# Reading a nanobody's interface with a cupin domain

The surface this nanobody covers is a patch of strands and loops, mixing charged and hydrophobic side chains, on a bacterial cupin 2 domain-containing protein. The structures and binding effects described here are a model's plausible estimates, not measurements.

Target: MRIGHLLEHAGNSEGESFQALVDRPGVRVERIVSSGMCPSPAGFWYEQAEAEWVMVVSGEARLRFQDGERVVHLRPGEWVDIAPGEKHRVDWTLPEGVTVWLAVFYA

Starting nanobody: QVQLVESGGGLVQAGGSLRLSCAASGITLSLYAMAWYRQDPGKQRALVARIYIDGYIRYDDSVKGRFTISRDNAKNTVHLQMNSLKPEDTAVYYCNARKGHFKPEYWGQGTQVTVSS

Predicted structure:
């Protein structure tokens, strides 16, 4: 049994970090921490074979999807479900403070 | 700039052991989740083992109990101890490093492991 708190120790690193909460066949659950402004590198689009459900737990972020250049703004409690192969990037995270995300990757 | 270099592969008899090493340069390994993948000719790379920065480890079911992943942050290396090797473990083994969710990952060039009957 592993017990934790999504917001504990969130401010202990610079940049983006992540921690596996669950890593099993067919499902991976990660806590992602963005310390201050953490956009994806210029020209980078993230694409994966897994579906991804991702929520902002604390802080604030903007995701950009390559198709149609759609922007999704996420505040605490807001989430998006990203289809397999759907290219996306982080445009922006809250510059002052920490943004904590909860991501669920599933088949 | 970033390099992952695998070593320790080779030819071994079934039931034998090998220890793979991955030396990282251009990154501080303690900030990355590290993994070993393997690839048969004509197939996609498949996860063998992953170790996260907090020490949480995932193994593929086919290697659980036989393989052990470990990291040495001081030497900037990750290892895969492979025991009780079977012919079906024959593959090219790749080292992988991932720091962030929305960031690129890095791959080594691979090392061949061949397990003979």
């Amino acid at each position: 049994m592993r017990i934790g708190h999504l917001l504990e120790h969130a401010g202990n690193s610079e940049g983006e970090s992540f921690q596996a909460l669950v890593d099993r066949p067919g499902v991976r659950v990660e806590r992602i921490v963005s310390s201050g402004m953490c956009p994806s590198p210029a020209g980078f689009w993230y694409e994966q074979a897994e579906a991804e459900w991702v929520m902002v737990v604390s802080g604030e972020a903007r995701l950009r999807f390559q198709d149609g250049e759609r922007v999704v703004h996420l505040r605490p409690g807001e989430w998006v479900d990203i289809a397999p192969g759907e290219k996306h990037r982080v445009d922006w995270t809250l510059p002052e403070g920490v943004t904590v995300w909860l991501a669920v990757f599933y088949a | 700039q970033v390099q992952l270099v695998e070593s320790g592969g080779g030819l071994v008899q079934a039931g034998g052991s090998l220890r793979l090493s991955c030396a990282a340069s251009g990154i501080t390994l303690s900030l990355y989740a590290m993994a070993w993948y393997r690839q048969d000719p004509g197939k996609q790379r498949a996860l063998v083992a992953r170790i996260y920065i907090d020490g949480y480890i995932r193994y593929d079911d086919s290697v659980k109990g036989r393989f052990t992943i470990s990291r040495d942050n001081a030497k900037n290396t990750v290892h895969l101890q492979m025991n009780s090797l079977k012919p079906e473990d024959t593959a090219v083994y790749y080292c992988n490093a991932r720091k962030g969710h929305f960031k690129p990952e890095y791959w080594g060039q691979g090392t061949q492991v061949t397990v003979s009957s």

Numbering runs sequentially along each chain, rather than following an antibody scheme. Every replacement is in the nanobody, and each step is built on and compared with the best design so far.

## 1. R98K/F102W/K103L

In CDR3, R98 packs on target F18 and pairs with E30, F102 sits among target L63, H88, V90 and W101, and K103 touches target E16 and P39. What happens when all three change?

Prediction: The trio greatly improves binding and is carried forward. W102 adds packing on target I32, Y46 and V54 and a hydrogen bond to H88. L103 rests on target E16 and P41, while K98 keeps F18 but loses the salt bridge. The larger ring probably fills the pocket better, though no replacement is tested alone.

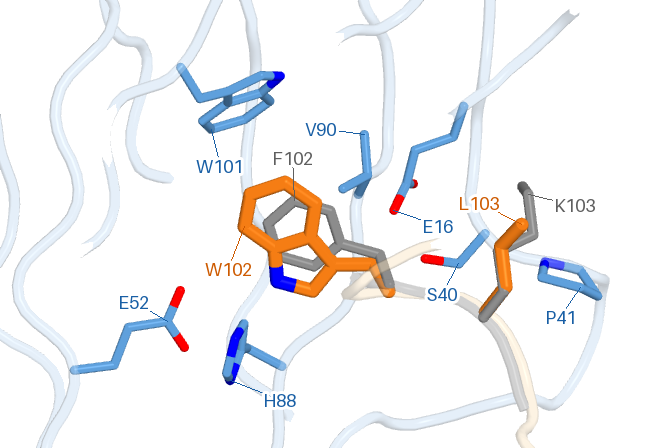
F102W and K103L near target E16, P41 and H88, with old side chains gray, new ones orange and target residues blue. These views use one predicted model apiece and draw its polar contacts as dashes; the text follows the consensus of the predictions, so the two can differ.

## 2. A33M/I53A

A33 in CDR1 packs on target F18, which I53 in CDR2 only grazes. How does enlarging one and shrinking the other play out?

Prediction: Binding improves, and this becomes the best design so far. M33 still meets F18, and A53 has no lasting contact. Methionine may cover the aromatic ring more fully, but the contacts reveal little.

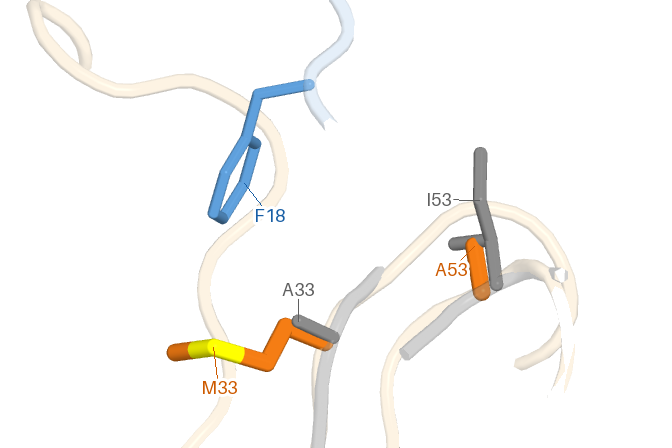
A33M and I53A beside target F18.

## 3. Y56E/R58D/P104Y

In CDR2, Y56 lies on target R2 and A20, and R58 forms a salt bridge with target D23. P104 in CDR3 meets target P41 and F44. What do two acids and a tyrosine do here?

Prediction: They severely impair binding, leaving no reliable pose. One plausible cause is repulsion between the new aspartate and target D23.

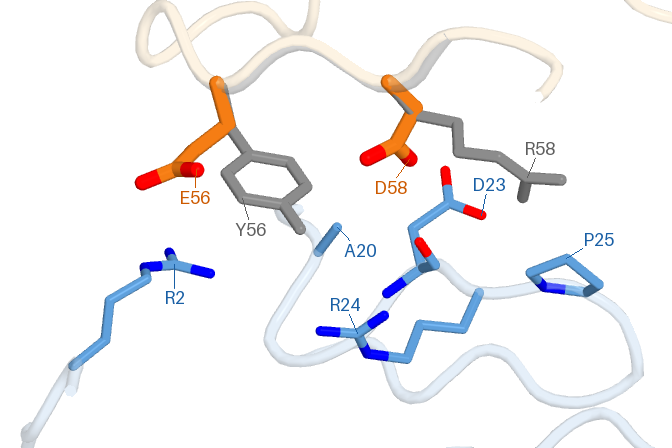
R58D and Y56E, laid onto the earlier pose, near target R2, A20 and D23.

## 4. W102V/L103A

W102 occupies the pocket around target H88 and V90, and L103 touches target E16 and P41. What follows from making both smaller?

Prediction: Binding is badly impaired, and the model cannot place the nanobody confidently. Valine and alanine are hydrophobic too, but probably leave too much space empty.

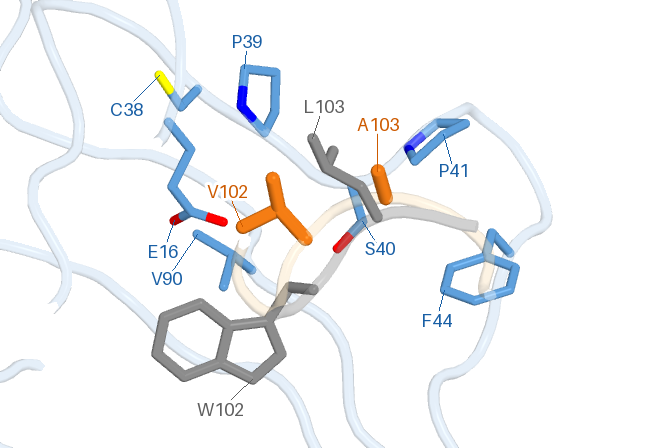
W102V and L103A near target E16, P41 and V90.

## 5. Y52V/Y56I/K99H

Y52 in CDR2 covers target F18, Q19 and A20 and hydrogen-bonds to D23, while Y56 touches target R2 and A20. K99 in CDR3 bonds to the target backbone at E14 and E16. How do branched chains and a histidine compare?

Prediction: A large loss of binding results, with no dependable pose. Both broad rings and lysine's long reach disappear together, and any could matter.

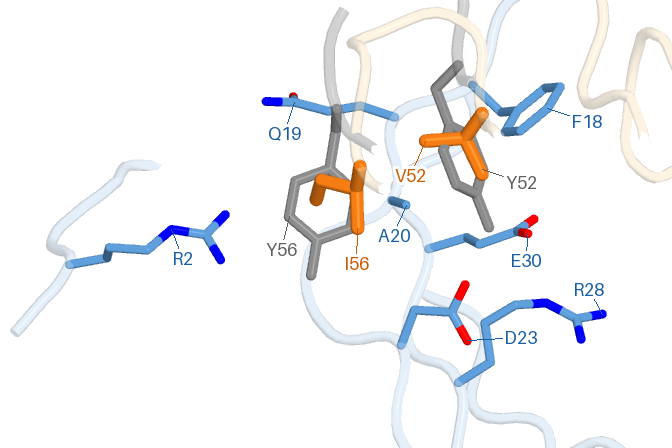
Y52V and Y56I near target R2, F18, A20 and D23.

## 6. K98I/W102F

K98 leans on target F18, and W102 hydrogen-bonds to target H88 within its pocket. What if isoleucine and the original phenylalanine take these places?

Prediction: This pair impairs binding. I98 retains F18, but F102 loses the H88 bond and packing on target Y46, V54 and L63. That fits a preference for the larger, polar ring, although I98 may contribute.

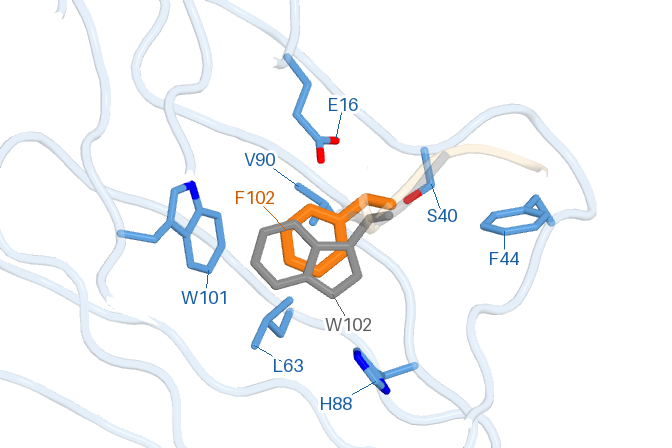
W102F among target L63, H88, V90 and W101.

## 7. R50N/R58N

Both CDR2 arginines form salt bridges with target D23, though R50 also lies near the positive target R28. What does going neutral do?

Prediction: Binding is impaired. N50 makes no steady contact, N58 hydrogen-bonds to D23, and the nanobody's Y52 shifts its bond from D23 to target E30. The lost charge pairing probably outweighs any relief from repulsion.

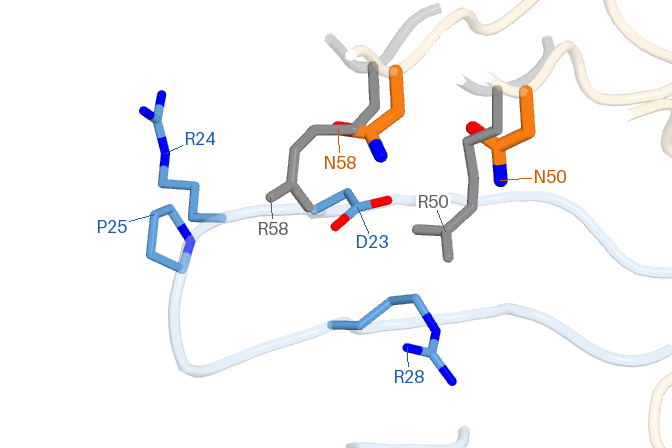
R58N and R50N near target D23, R24 and R28.

## 8. R50K/G100H

R50 pairs with target D23, and G100 in CDR3 brushes target E16 and F18. How do lysine and histidine fare?

Prediction: They impair binding sharply, and no convincing pose emerges. Lysine preserves the charge, so suspicion falls on crowding or backbone strain at position 100, without clearing R50K.

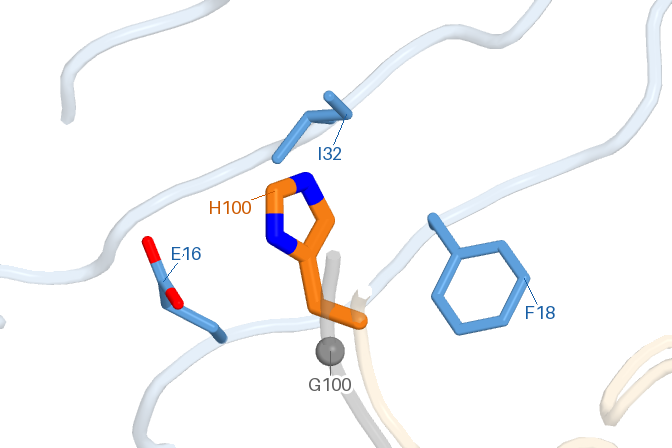
G100H beside target E16, F18 and I32.

## 9. Y52M/G100N/L103F

Y52 spans target F18 to A20 and bonds to D23, G100 skims target E16 and F18, and L103 meets target P41. What comes of methionine, asparagine and phenylalanine?

Prediction: Binding suffers greatly, and the nanobody's placement is uncertain. Losing the tyrosine hydroxyl and adding bulk to CDR3 are both possible causes.

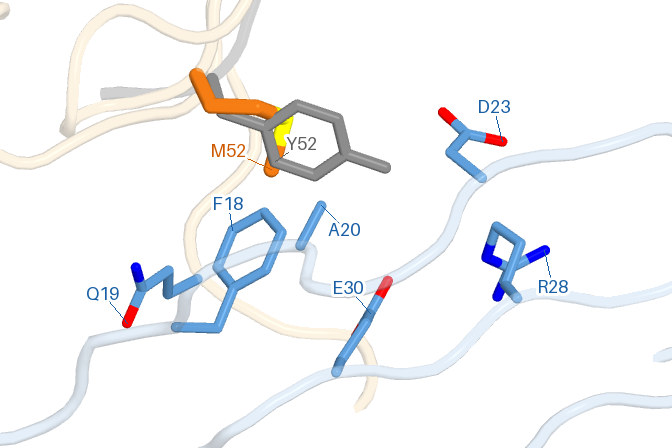
Y52M near target F18, A20 and D23.

## 10. Y52T/Y56L

Both tyrosines pack on target A20, with Y52 also reaching F18 and D23, and Y56 reaching R2. What is the effect of threonine and leucine?

Prediction: The pair strongly impairs binding. Each new side chain makes only glancing contact with A20, suggesting that neither is large enough to cover this stretch.

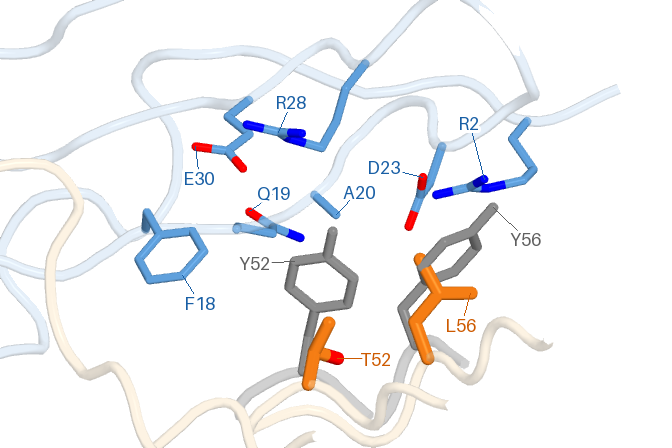
Y52T and Y56L near target R2, F18, A20 and D23.

## 11. Y52F/G100K/H101K

Y52 bonds to target D23, and G100 lies by target E16. H101 in CDR3 packs on target I32, Y46 and F105 and bonds to E52. What happens with a phenylalanine and two lysines?

Prediction: Binding is heavily impaired, with no trustworthy pose. Despite the nearby target acids, long charged chains may fit poorly in this partly hydrophobic space. The missing hydroxyl could also count.

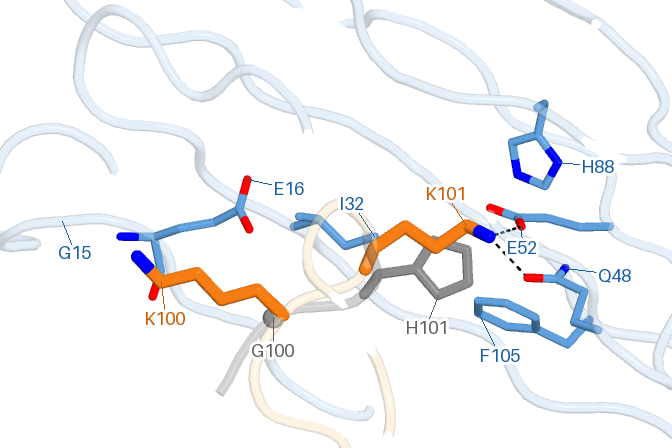
H101K and G100K near target E16, I32 and E52.

## 12. M33A/A53P

M33 packs on target F18, while A53 has no regular partner. Where do alanine and proline take the design?

Prediction: They impair binding. A33 still touches F18, and P53 gains no steady contact. Together with step 2, this hints that methionine helps, but position 53 changes both times and proline could distort CDR2.

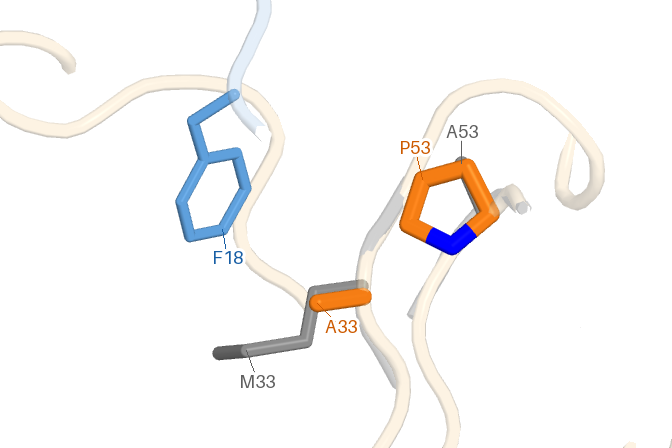
M33A and A53P beside target F18.

## 13. Y56W/H101I/W102Y

Y56 touches target R2 and A20, H101 bonds to target E52, and W102 bonds to target H88. How does the interface respond to this reshuffle?

Prediction: Binding is essentially unchanged, and the best design so far stays. W56 extends over target L21, V22 and D23. I101 packs on target F18, I32 and Y46, while Y102 takes over the bond to target E52. The nanobody's R58 loses its salt bridge, so gains and losses may cancel.

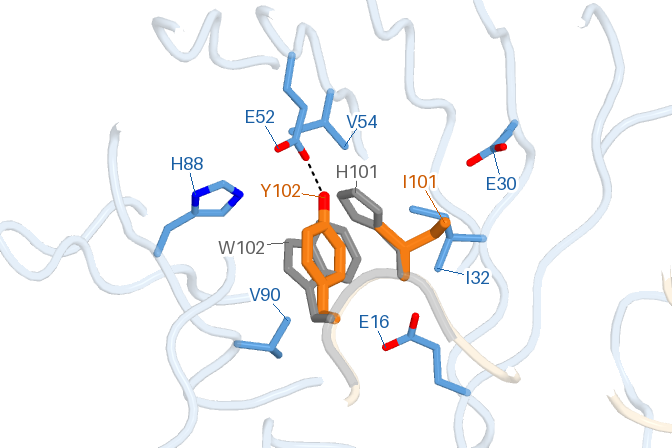
W102Y and H101I among target I32, E52, H88 and V90.

## 14. K99H/G100V

K99 bonds to the target backbone at E14 and E16, and G100 lightly touches target E16 and F18. What do histidine and valine bring?

Prediction: The pair markedly impairs binding. V100 packs on target F18 and I32, but H99 loses E14, and the nanobody's H101 loses its E16 backbone bond and I32 packing. Valine may be displacing its neighbour, so added contacts need not mean a better fit.

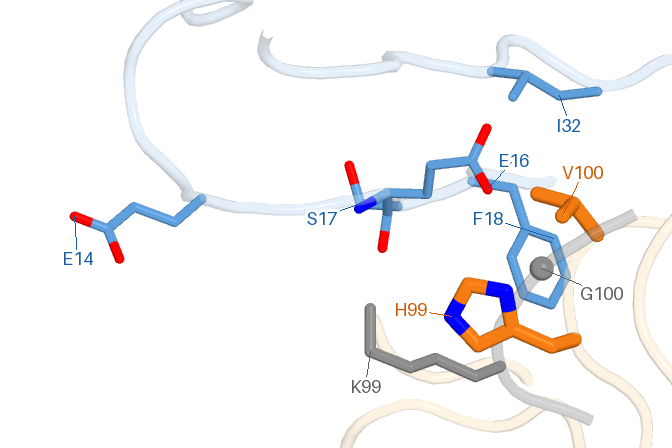
K99H and G100V near target E14, E16, F18 and I32.

## 15. Y56D/R58Y/H101W

Y56 rests on target R2 and A20, R58 pairs with target D23, and H101 sits between target I32 and E52. What results from an acid and two aromatics?

Prediction: Binding is greatly impaired, and the pose is unresolved. CDR2 presumably gives up packing and a salt bridge, while tryptophan may overfill position 101.

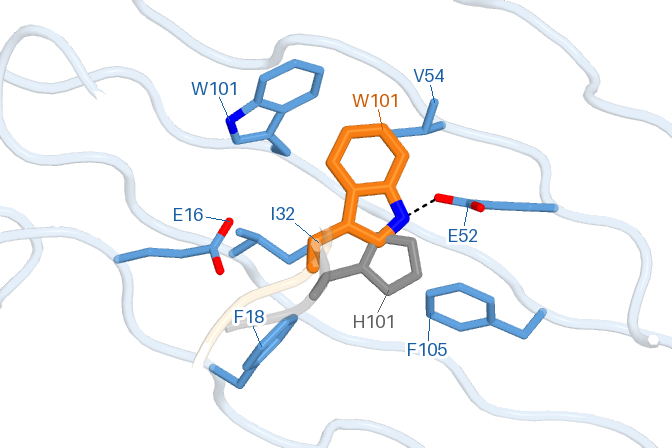
H101W among target I32, E52 and F105.

## 16. R50H/Y52K/H101Y

R50 and Y52 both engage target D23, and H101 bonds to target E52. How do histidine, lysine and tyrosine perform in their places?

Prediction: They impair binding drastically, yielding no credible pose. The hold on D23 may be disrupted, or tyrosine may be too long at position 101.

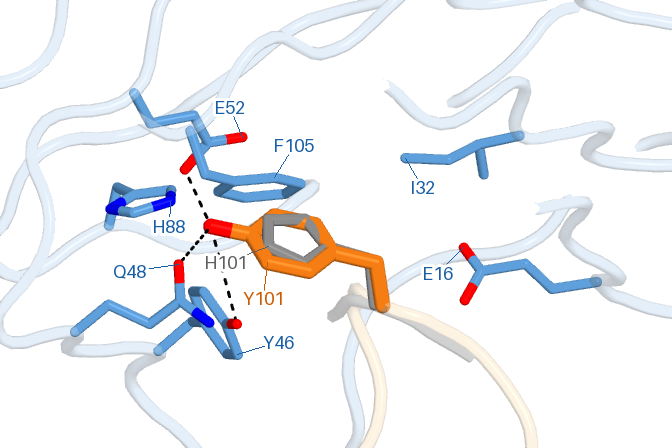
H101Y near target I32, Y46 and E52.

## 17. K98S/L103M

K98 packs on target F18, and L103 on target E16 and P41. What changes with serine and methionine?

Prediction: Binding is substantially impaired. M103 keeps leucine's partners, whereas S98 hardly reaches F18. The shortened side chain at 98 is the likelier cause, though it is not isolated.

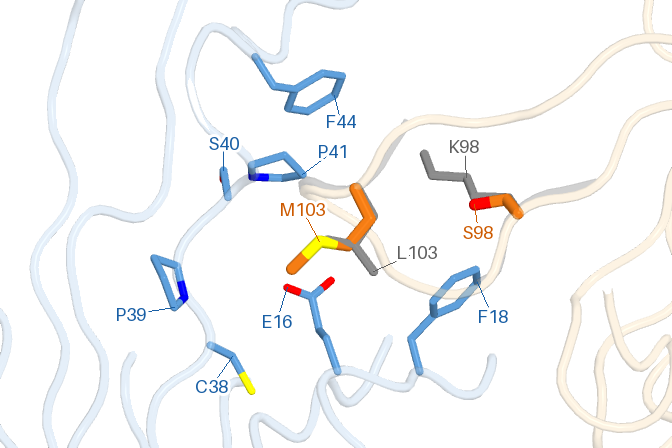
L103M and K98S near target E16, F18 and P41.

## 18. Y52L/R58K

Y52 covers target F18 to A20, and both it and R58 engage target D23. How do leucine and lysine measure up?

Prediction: These replacements impair binding. K58 keeps the salt bridge and L52 still packs from F18 to A20, but position 52 loses D23. The missing hydroxyl may matter, as may the nanobody's K98 slipping off F18.

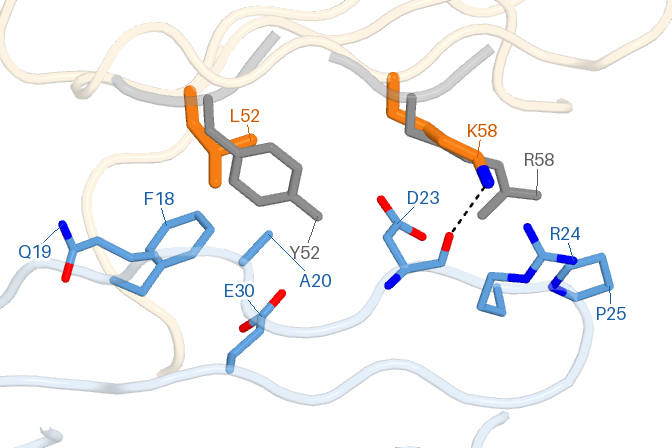
Y52L and R58K near target F18, A20 and D23.

## 19. G100E/H101D/P104I

G100 lies near target E16, H101 bonds to target E52, and P104 rests on target P41 and F44. What do two acids and an isoleucine do in CDR3?

Prediction: They severely impair binding, and no pose is well supported. Target E16, E30 and E52 probably repel the acids, and losing glycine and proline may reshape the loop.

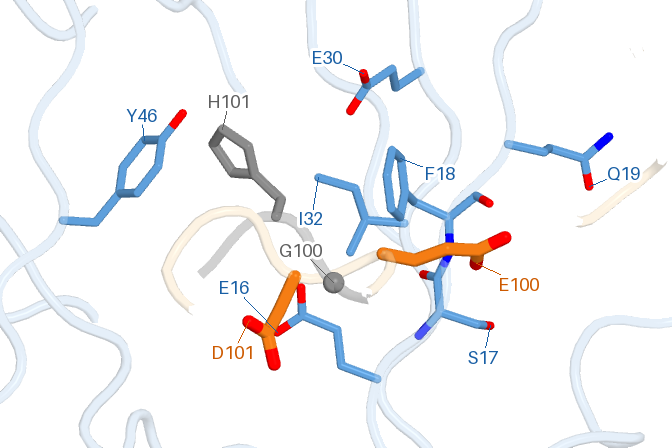
H101D and G100E, laid onto the earlier pose, near target E16, E30 and I32.

## What this target wants

The best design overall comes from step 2 and carries A33M/I53A/R98K/F102W/K103L. It is predicted to bind far better than the start, with a confidently modelled interface.

Final nanobody: QVQLVESGGGLVQAGGSLRLSCAASGITLSLYMMAWYRQDPGKQRALVARIYADGYIRYDDSVKGRFTISRDNAKNTVHLQMNSLKPEDTAVYYCNAKKGHWLPEYWGQGTQVTVSS

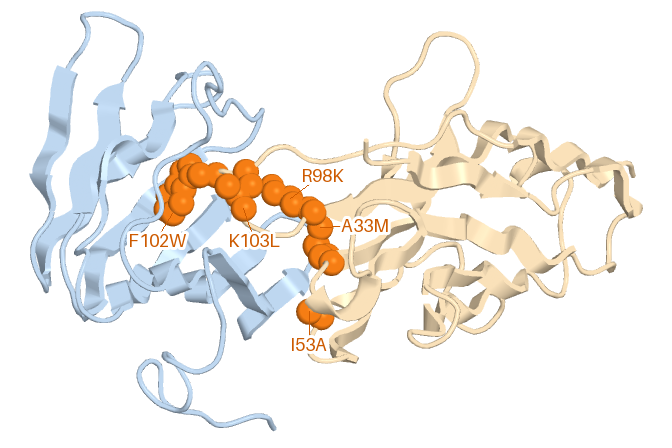
The final complex, with the target pale blue, the nanobody pale orange and side chains that differ from the start as orange spheres.

In CDR3, the predictions favor a large aromatic that can hydrogen-bond at position 102, in the pocket around target H88 and V90. Tryptophan serves, as does tyrosine in one combination. Beside it they favor a medium-sized residue at 101, glycine at 100, and K99 reaching the target backbone. L103 and P104 cover target P41, while M33 and K98 supply long side chains against target F18.

In CDR2, they favor tyrosine at 52, an aromatic at 56 over target A20, and positive charges at 50 and 58 facing target D23.

The predictions argue against acids facing the target's acids, smaller side chains at 52, 56 or 102, added bulk at 100, and large rings at 101. Because every step combines replacements, each single-position preference remains an inference.